Client: A leucine on one of the target's helices sits among the hydrophobic side chains of my 68-residue minibinder. The target is a cupin domain-containing protein from Streptosporangiaceae.

Target sequence: MVVREAETEILTVAQVTGRLYADSSQVGGALSAQRITLGQGASGASPHHHTRASELFYVLQGAAEILTGDRVLTAEQGDLVVVPPRAVHAFAAAPGTEADLLVVVTPGIERFEYFRQLQRVAKGEAALESILDTQDLYDNHFDENQVWQQHLLRRARPFPVSVSSRGAGEGPGRMSRA

Starting binder: MKLTKKELEIVSTPKFKKDYKILDDFALSFYFNFRGSGDEQVMKAWESLEEFLDRMKRQLEEAERQNQ

Predicted structure:
């Protein structure tokens, strides 16, 4: 089986691009594979774990910060990070760089529709809480993680986008609190 | 605003607290990914999420007061 990049389904919202290469059913349950491209400083997945599958990250270009268990590590171009089943993980592009990642889950999880739903949520076409209802379906179990939350808060800076949005940091808003 | 008895039962569950924290983490990632994007639809979605989370936070704070 060969999947040509030009034939992949592409899911893009702002600085985050997902290319869907292989879903579990296409390869007999052996794996699922995506390419995730993060713009400078962009976040990828929030903290979560899988119950049966390992997830691997291979850095094609740039650098990523990856939560593994209770620590954050930096992976650079050419590095491979493997997260075992039940280990909490999250990732983002490292500060000051992009991250271009091959992401493989093995054994596979049938989850292209999960990524399509995330795009709908990011576009305001579906409610974010809808993804909490499908954690068992996609074996994607979200975890609260103070290490990662504090890490992102230290990177984010407290100000919103602009004054004209009225979400700006002079008034209420959770980002302005940090 | 004082929560009704029904609302207090829902908001006082461990699930409601966990759901708030998970959604709060997504909102932080959403802000960080999309701040300055210039996409009005995405920024409106983020603002709506922030309003929803502010309501959840107020409910959690009120439930804590009522459950003394």
């Amino acid at each position: 089986m060969v999947v040509r990049e030009a034939e992949t389904e592409i899911l893009t919202v702002a600085q985050v691009t997902g290319r869907l290469y292989a879903d579990s059913s296409q390869v007999g349950g052996a794996l699922s594979a995506q390419r995730i491209t993060l713009g400078q400083g962009a976040s990828g997945a929030s903290p979560h774990h899988h119950t049966r599958a390992s997830e691997l990250f291979y850095v094609l270009q740039g650098a990523a910060e990856i939560l593994t268990g209770d620590r954050v590590l930096t992976a650079e171009q050419g590095d491979l990070v493997v997260v075992p089943p039940r280990a909490v993980h999250a990732f983002a592009a490292a500060p000051g760089t992009e991250a271009d990642l091959l992401v493989v889950v093995t054994p596979g999880i049938e989850r292209f529709e999960y990524f399509r739903q995330l795009q709908r949520v990011a576009k305001g076409e579906a409610a974010l809480e809808s993804i909490l209802d499908t954690q068992d379906l996609y074996d994607n179990h979200f975890d609260e993680n103070q290490v990662w939350q504090q890490h992102l808060l230290r990177r984010a800076r407290p100000f919103p986008v602009s004054v004209s949005s009225r979400g700006a940091g002079e008034g209420p808003g959770r980002m302005s609190r940090a | 605003m004082k929560l009704t008895k029904k609302e207090l039962e829902i908001v006082s569950t461990p699930k409601f607290k966990k759901d708030y924290k998970i959604l709060d983490d997504f909102a932080l990632s959403f802000y960080f990914n999309f701040r300055g994007s210039g996409d009005e639809q995405v920024m409106k979605a983020w603002e709506s999420l922030e309003e929803f989370l502010d309501r959840m936070k107020r409910q959690l704070e009120e439930a804590e007061r009522q459950n003394q």

Consultant: That is target L128, which meets L23 and F26 on the binder's second helix and L49 on its third. Every structure and outcome here is predicted, not measured.

Client: Is the design with I to N at position 22 and F to K at position 52 the better binder?

Consultant: No, it is predicted worse, so the start stays. Binder I22 rests on target L132, F142 and D143, and binder F52 on target E129. The variant has no reliable pose, but polar asparagine plausibly suits that largely greasy patch poorly.

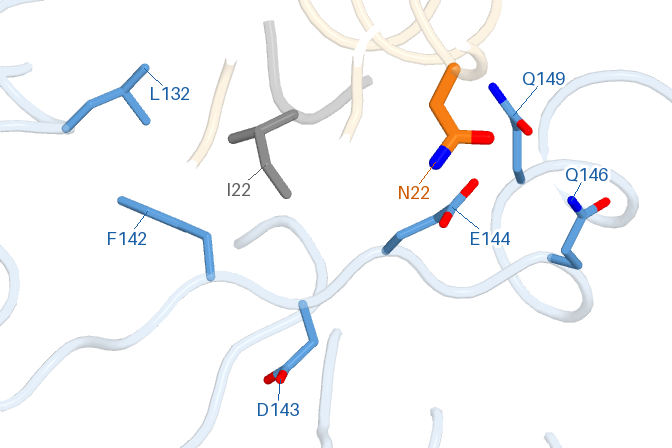
I to N at position 22, laid onto the earlier pose near target L132 and F142, with the old side chain gray, the new orange and target residues blue. These views use one predicted model apiece and draw its polar contacts as dashes; the description keeps to bonds found in a majority of the models.

Client: With Y to P at position 31 and F to L at position 32, does the binder hold on differently?

Consultant: Yes, its predicted hold weakens, and neither edit is kept. Binder Y31 lies against target F159 and P160, and binder F32 against target A156. The new contacts are uncertain, though proline may disrupt the second helix.

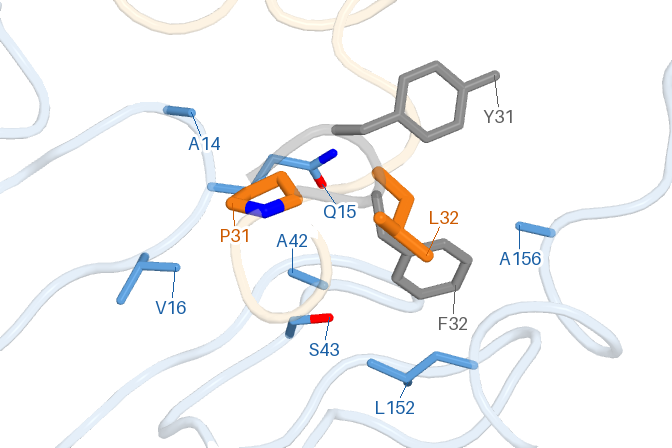
Y to P at position 31 and F to L at position 32, near target S43 and A156.

Client: Are N to S at position 33 and L to M at position 49 neutral?

Consultant: No, they are predicted to be highly beneficial, giving the best design so far. Binder N33 touches target V16 and S43. Serine keeps the hydrogen bond to the S43 backbone, while its own backbone bonds to target Q15. Methionine, like leucine, meets target L128. The smaller serine may let the helix settle against these loops, but either edit could be responsible.

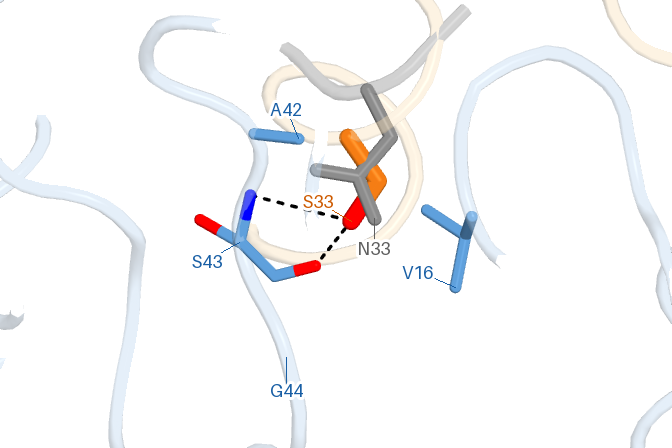
N to S at position 33, near target V16 and S43.

Client: Do D to N at position 24 and W to D at position 46 improve recognition?

Consultant: No, predicted recognition is far worse, so both are dropped. Binder D24 forms a salt bridge with target R166, and binder W46 leans on target R177. No dependable pose emerges; losing the charge at 24 or the broad ring at 46 may be costly.

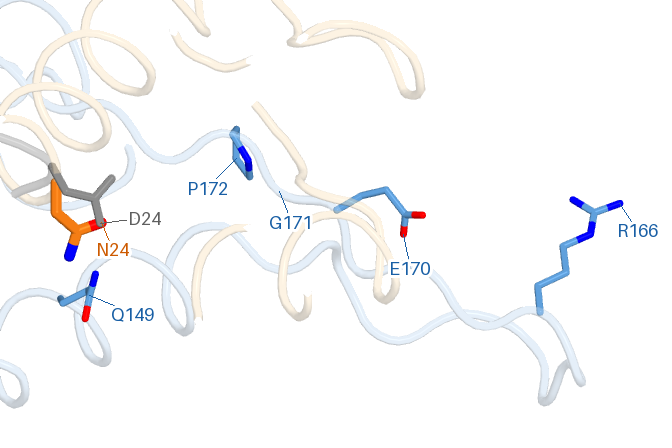
D to N at position 24, near target Q149 and R166.

Client: How do D to L at position 39 and K to V at position 57 compare with the best design so far?

Consultant: They are expected to underperform it badly. Binder D39, in a loop, grazes target A14, while binder K57 touches target R166 near the like-charged R174. The variant cannot be placed reliably, and those contacts do not explain so large a loss.

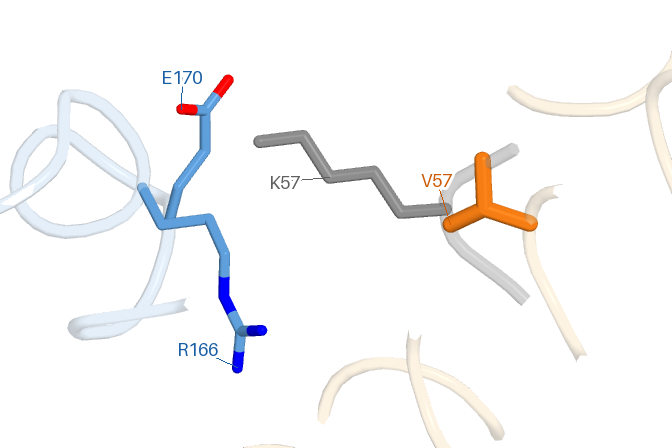
K to V at position 57, laid onto the earlier pose near target R166 and E170.

Client: Briefly, what should I expect from F to A at position 32 and V to L at position 42?

Consultant: Binding is expected to diminish, so neither stays. Binder F32 covers target L152, L153 and A156. Alanine gives up that packing, and the shifted pose has a backbone hydrogen bond to target S43 instead. Binder L42 meets target V13 and A14, where valine only brushes V13 and A122, but this apparently cannot replace the ring.

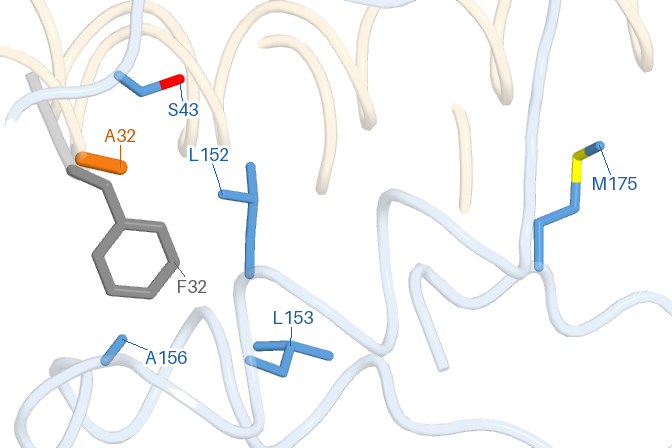
F to A at position 32, near target L152, L153 and A156.

Client: Would K to N at position 21 and L to H at position 28 make a better binder?

Consultant: No, it is predicted comparable and is not adopted. Binder N21 trades a salt bridge with target E144 for a hydrogen bond. Binder H28 loses leucine's contact with target L152, but hydrogen-bonds to Q149 and reaches R166. The pose moves, and the exchanges seem to balance.

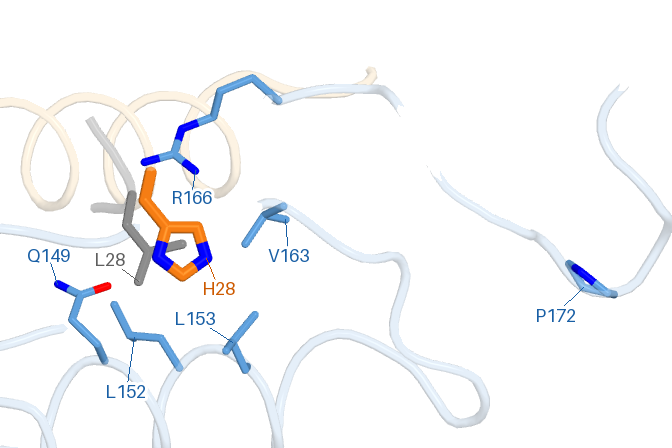
L to H at position 28, near target Q149, L153 and R166.

Client: If we swap S to Y at position 33 and F to R at position 52, does the hold change?

Consultant: Yes, the modelled hold is far weaker, so both are discarded. Tyrosine keeps the backbone bond to target Q15, but presses on target S43 without serine's hydrogen bond. Binder R52 adds a salt bridge to the existing contact with target E129, while binder K21 loses its bridge to target E144. Crowding at 33 is one possible cause.

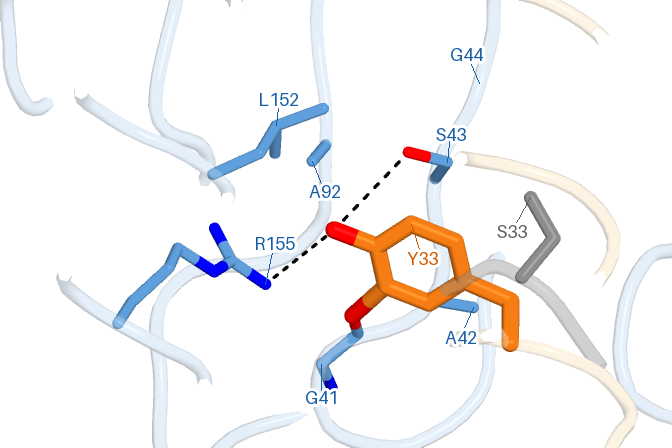
S to Y at position 33, near target A42, S43 and G44.

Client: Are K to R at position 21 and E to H at position 50 neutral for binding?

Consultant: Yes, predicted neutral, and the best design so far stands. Arginine preserves the salt bridge to target E144. Histidine gives up glutamate's bridge to target R166 and only skims R177, suggesting that bridge is dispensable.

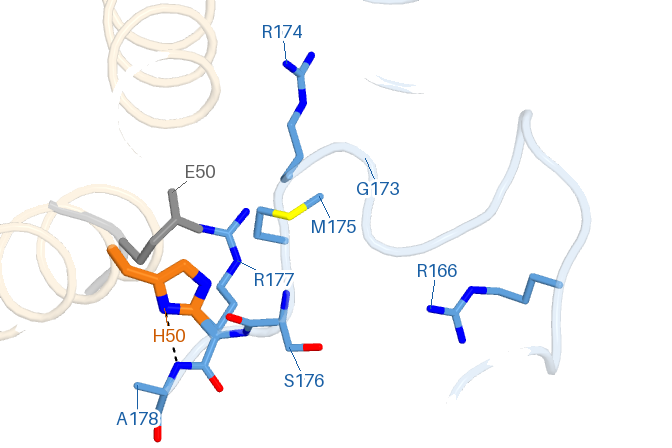
E to H at position 50, near target R166 and R177.

Client: Does recognition improve with F to I at position 34 and M to Y at position 49?

Consultant: No, computed recognition is about the same, so neither is kept. Binder F34 touches target V13, A14 and V16, whereas isoleucine reaches only A14. Tyrosine retains methionine's contact with target L128 and hydrogen-bonds to the target backbone at V121 and A126, perhaps offsetting that loss.

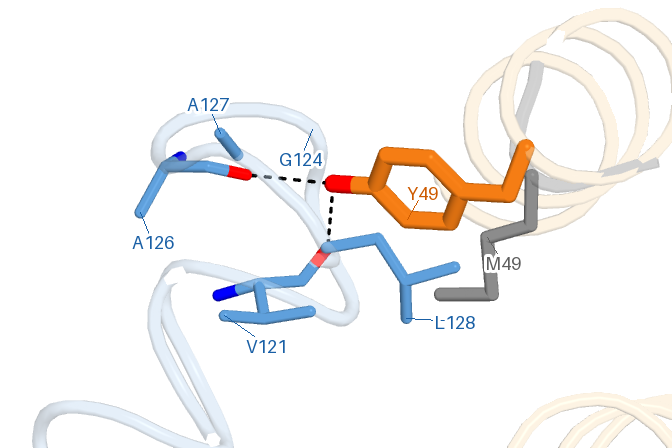
M to Y at position 49, near target V121, A126 and L128.

Client: Evaluate L to F at position 28 with F to Y at position 32.

Consultant: This design probably outperforms the best design so far, and it takes that place. Binder F28 keeps leucine's contacts with target Q149, L152 and L153 and extends to P172 and R177. Binder Y32 exchanges target L153 for P172 and gains a backbone hydrogen bond with S43. The larger side chains may span this surface more fully.

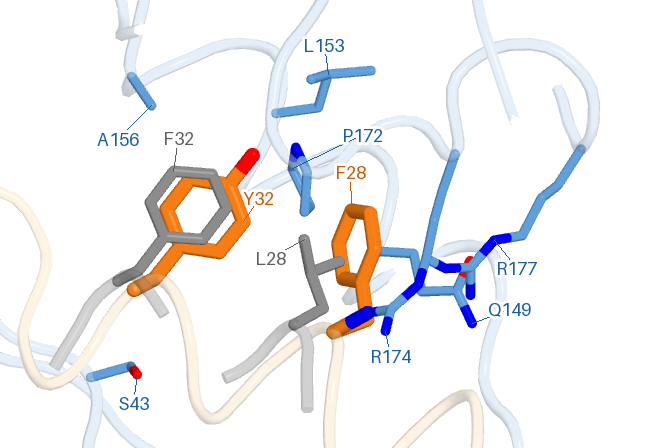
L to F at position 28 and F to Y at position 32, near target L153, A156 and P172.

Client: What is the expected effect of D to E at position 24 and F to L at position 28?

Consultant: Weaker predicted binding, so D24 and F28 stay. Binder D24 now bridges target R166, R174 and R177. In the shifted pose, glutamate makes none of those bridges, and leucine leaves the ring's partners for target M175. Side-chain length may matter as well as charge, though the edits are not separated.

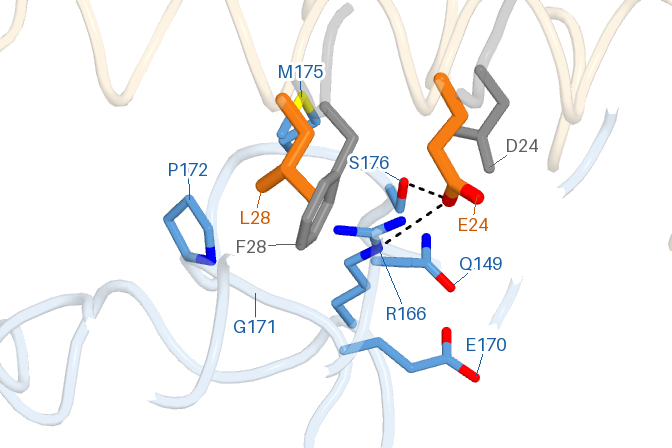
D to E at position 24 and F to L at position 28, near target Q149, R166 and M175.

Client: Is the binder better with I to V at position 22 and Y to F at position 32?

Consultant: No, predicted comparable, so I22 and Y32 remain. Valine still meets target L132 and F142. Phenylalanine keeps target L152 and the S43 backbone bond, but loses A156 and P172. This hints that the tyrosine hydroxyl contributes little.

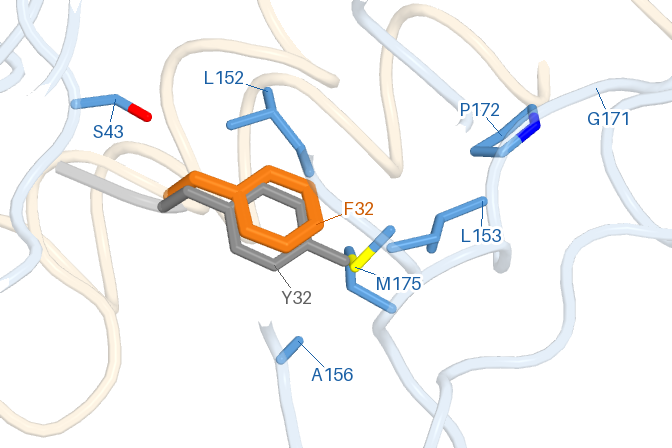
Y to F at position 32, near target S43, L152 and P172.

Client: Do S to L at position 33 and D to N at position 39 alter the hold?

Consultant: Yes, it is predicted to loosen greatly, and neither is kept. Binder S33 bonds through its backbone to target Q15 and S43, and binder D39 rests on target A14. The variant's placement is uncertain, but leucine may be too bulky beside those loops.

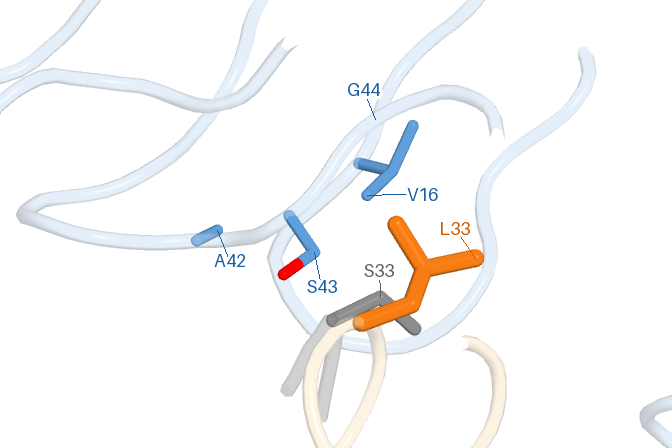
S to L at position 33, near target V16 and S43.

Client: Is D to Y at position 39 with L to W at position 53 a neutral change?

Consultant: No, it is predicted to be severely detrimental and is set aside. Binder D39 sits against target A14, and binder L53 against target L128. Without a trustworthy pose, I can only suggest that a large ring overfills either spot.

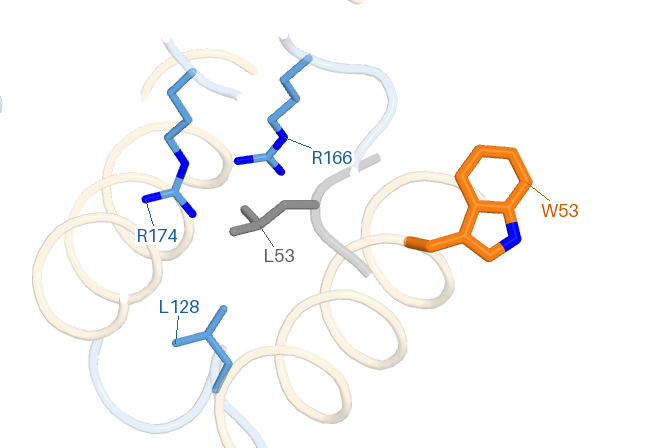
L to W at position 53, laid onto the earlier pose near target L128, R166 and R174.

Client: Which design ranks highest overall?

Consultant: The one carrying L to F at position 28, F to Y at position 32, N to S at position 33 and L to M at position 49. It is predicted to bind far better than the start, with a confidently modelled interface.

Its sequence: MKLTKKELEIVSTPKFKKDYKILDDFAFSFYYSFRGSGDEQVMKAWESMEEFLDRMKRQLEEAERQNQ

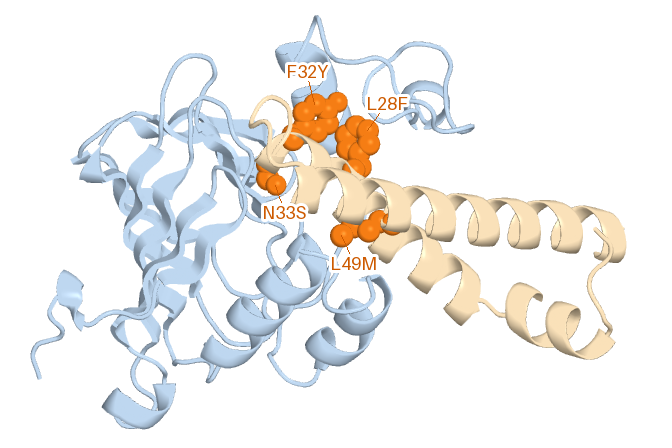
The whole final complex, with the target pale blue, the binder pale orange and side chains that differ from the start as orange spheres.

Client: What does this target want from a binder?

Consultant: The predictions favor a hydrophobic face, built from binder I22, L23, F26, M49 and L53, over the target patch formed by L128, I131, L132 and F142. They favor aromatic rings at binder positions 28 and 32, against target L152, L153, A156 and P172. They also favor a small serine at 33, where the binder's backbone meets target Q15 and S43, and aspartate at 24, facing the target's arginine cluster. Binder positions 21, 34, 49 and 50 appear more tolerant, and valine seems to serve at 22.

The lower-ranked designs suggest avoiding bulk at binder positions 33 and 53, a polar residue at 22, proline at 31, positive charge at 52, and loss of the ring at 32 or 46. Every design replacing binder D39 also fares far worse. Because the edits come in pairs, each of these single-position preferences remains an inference.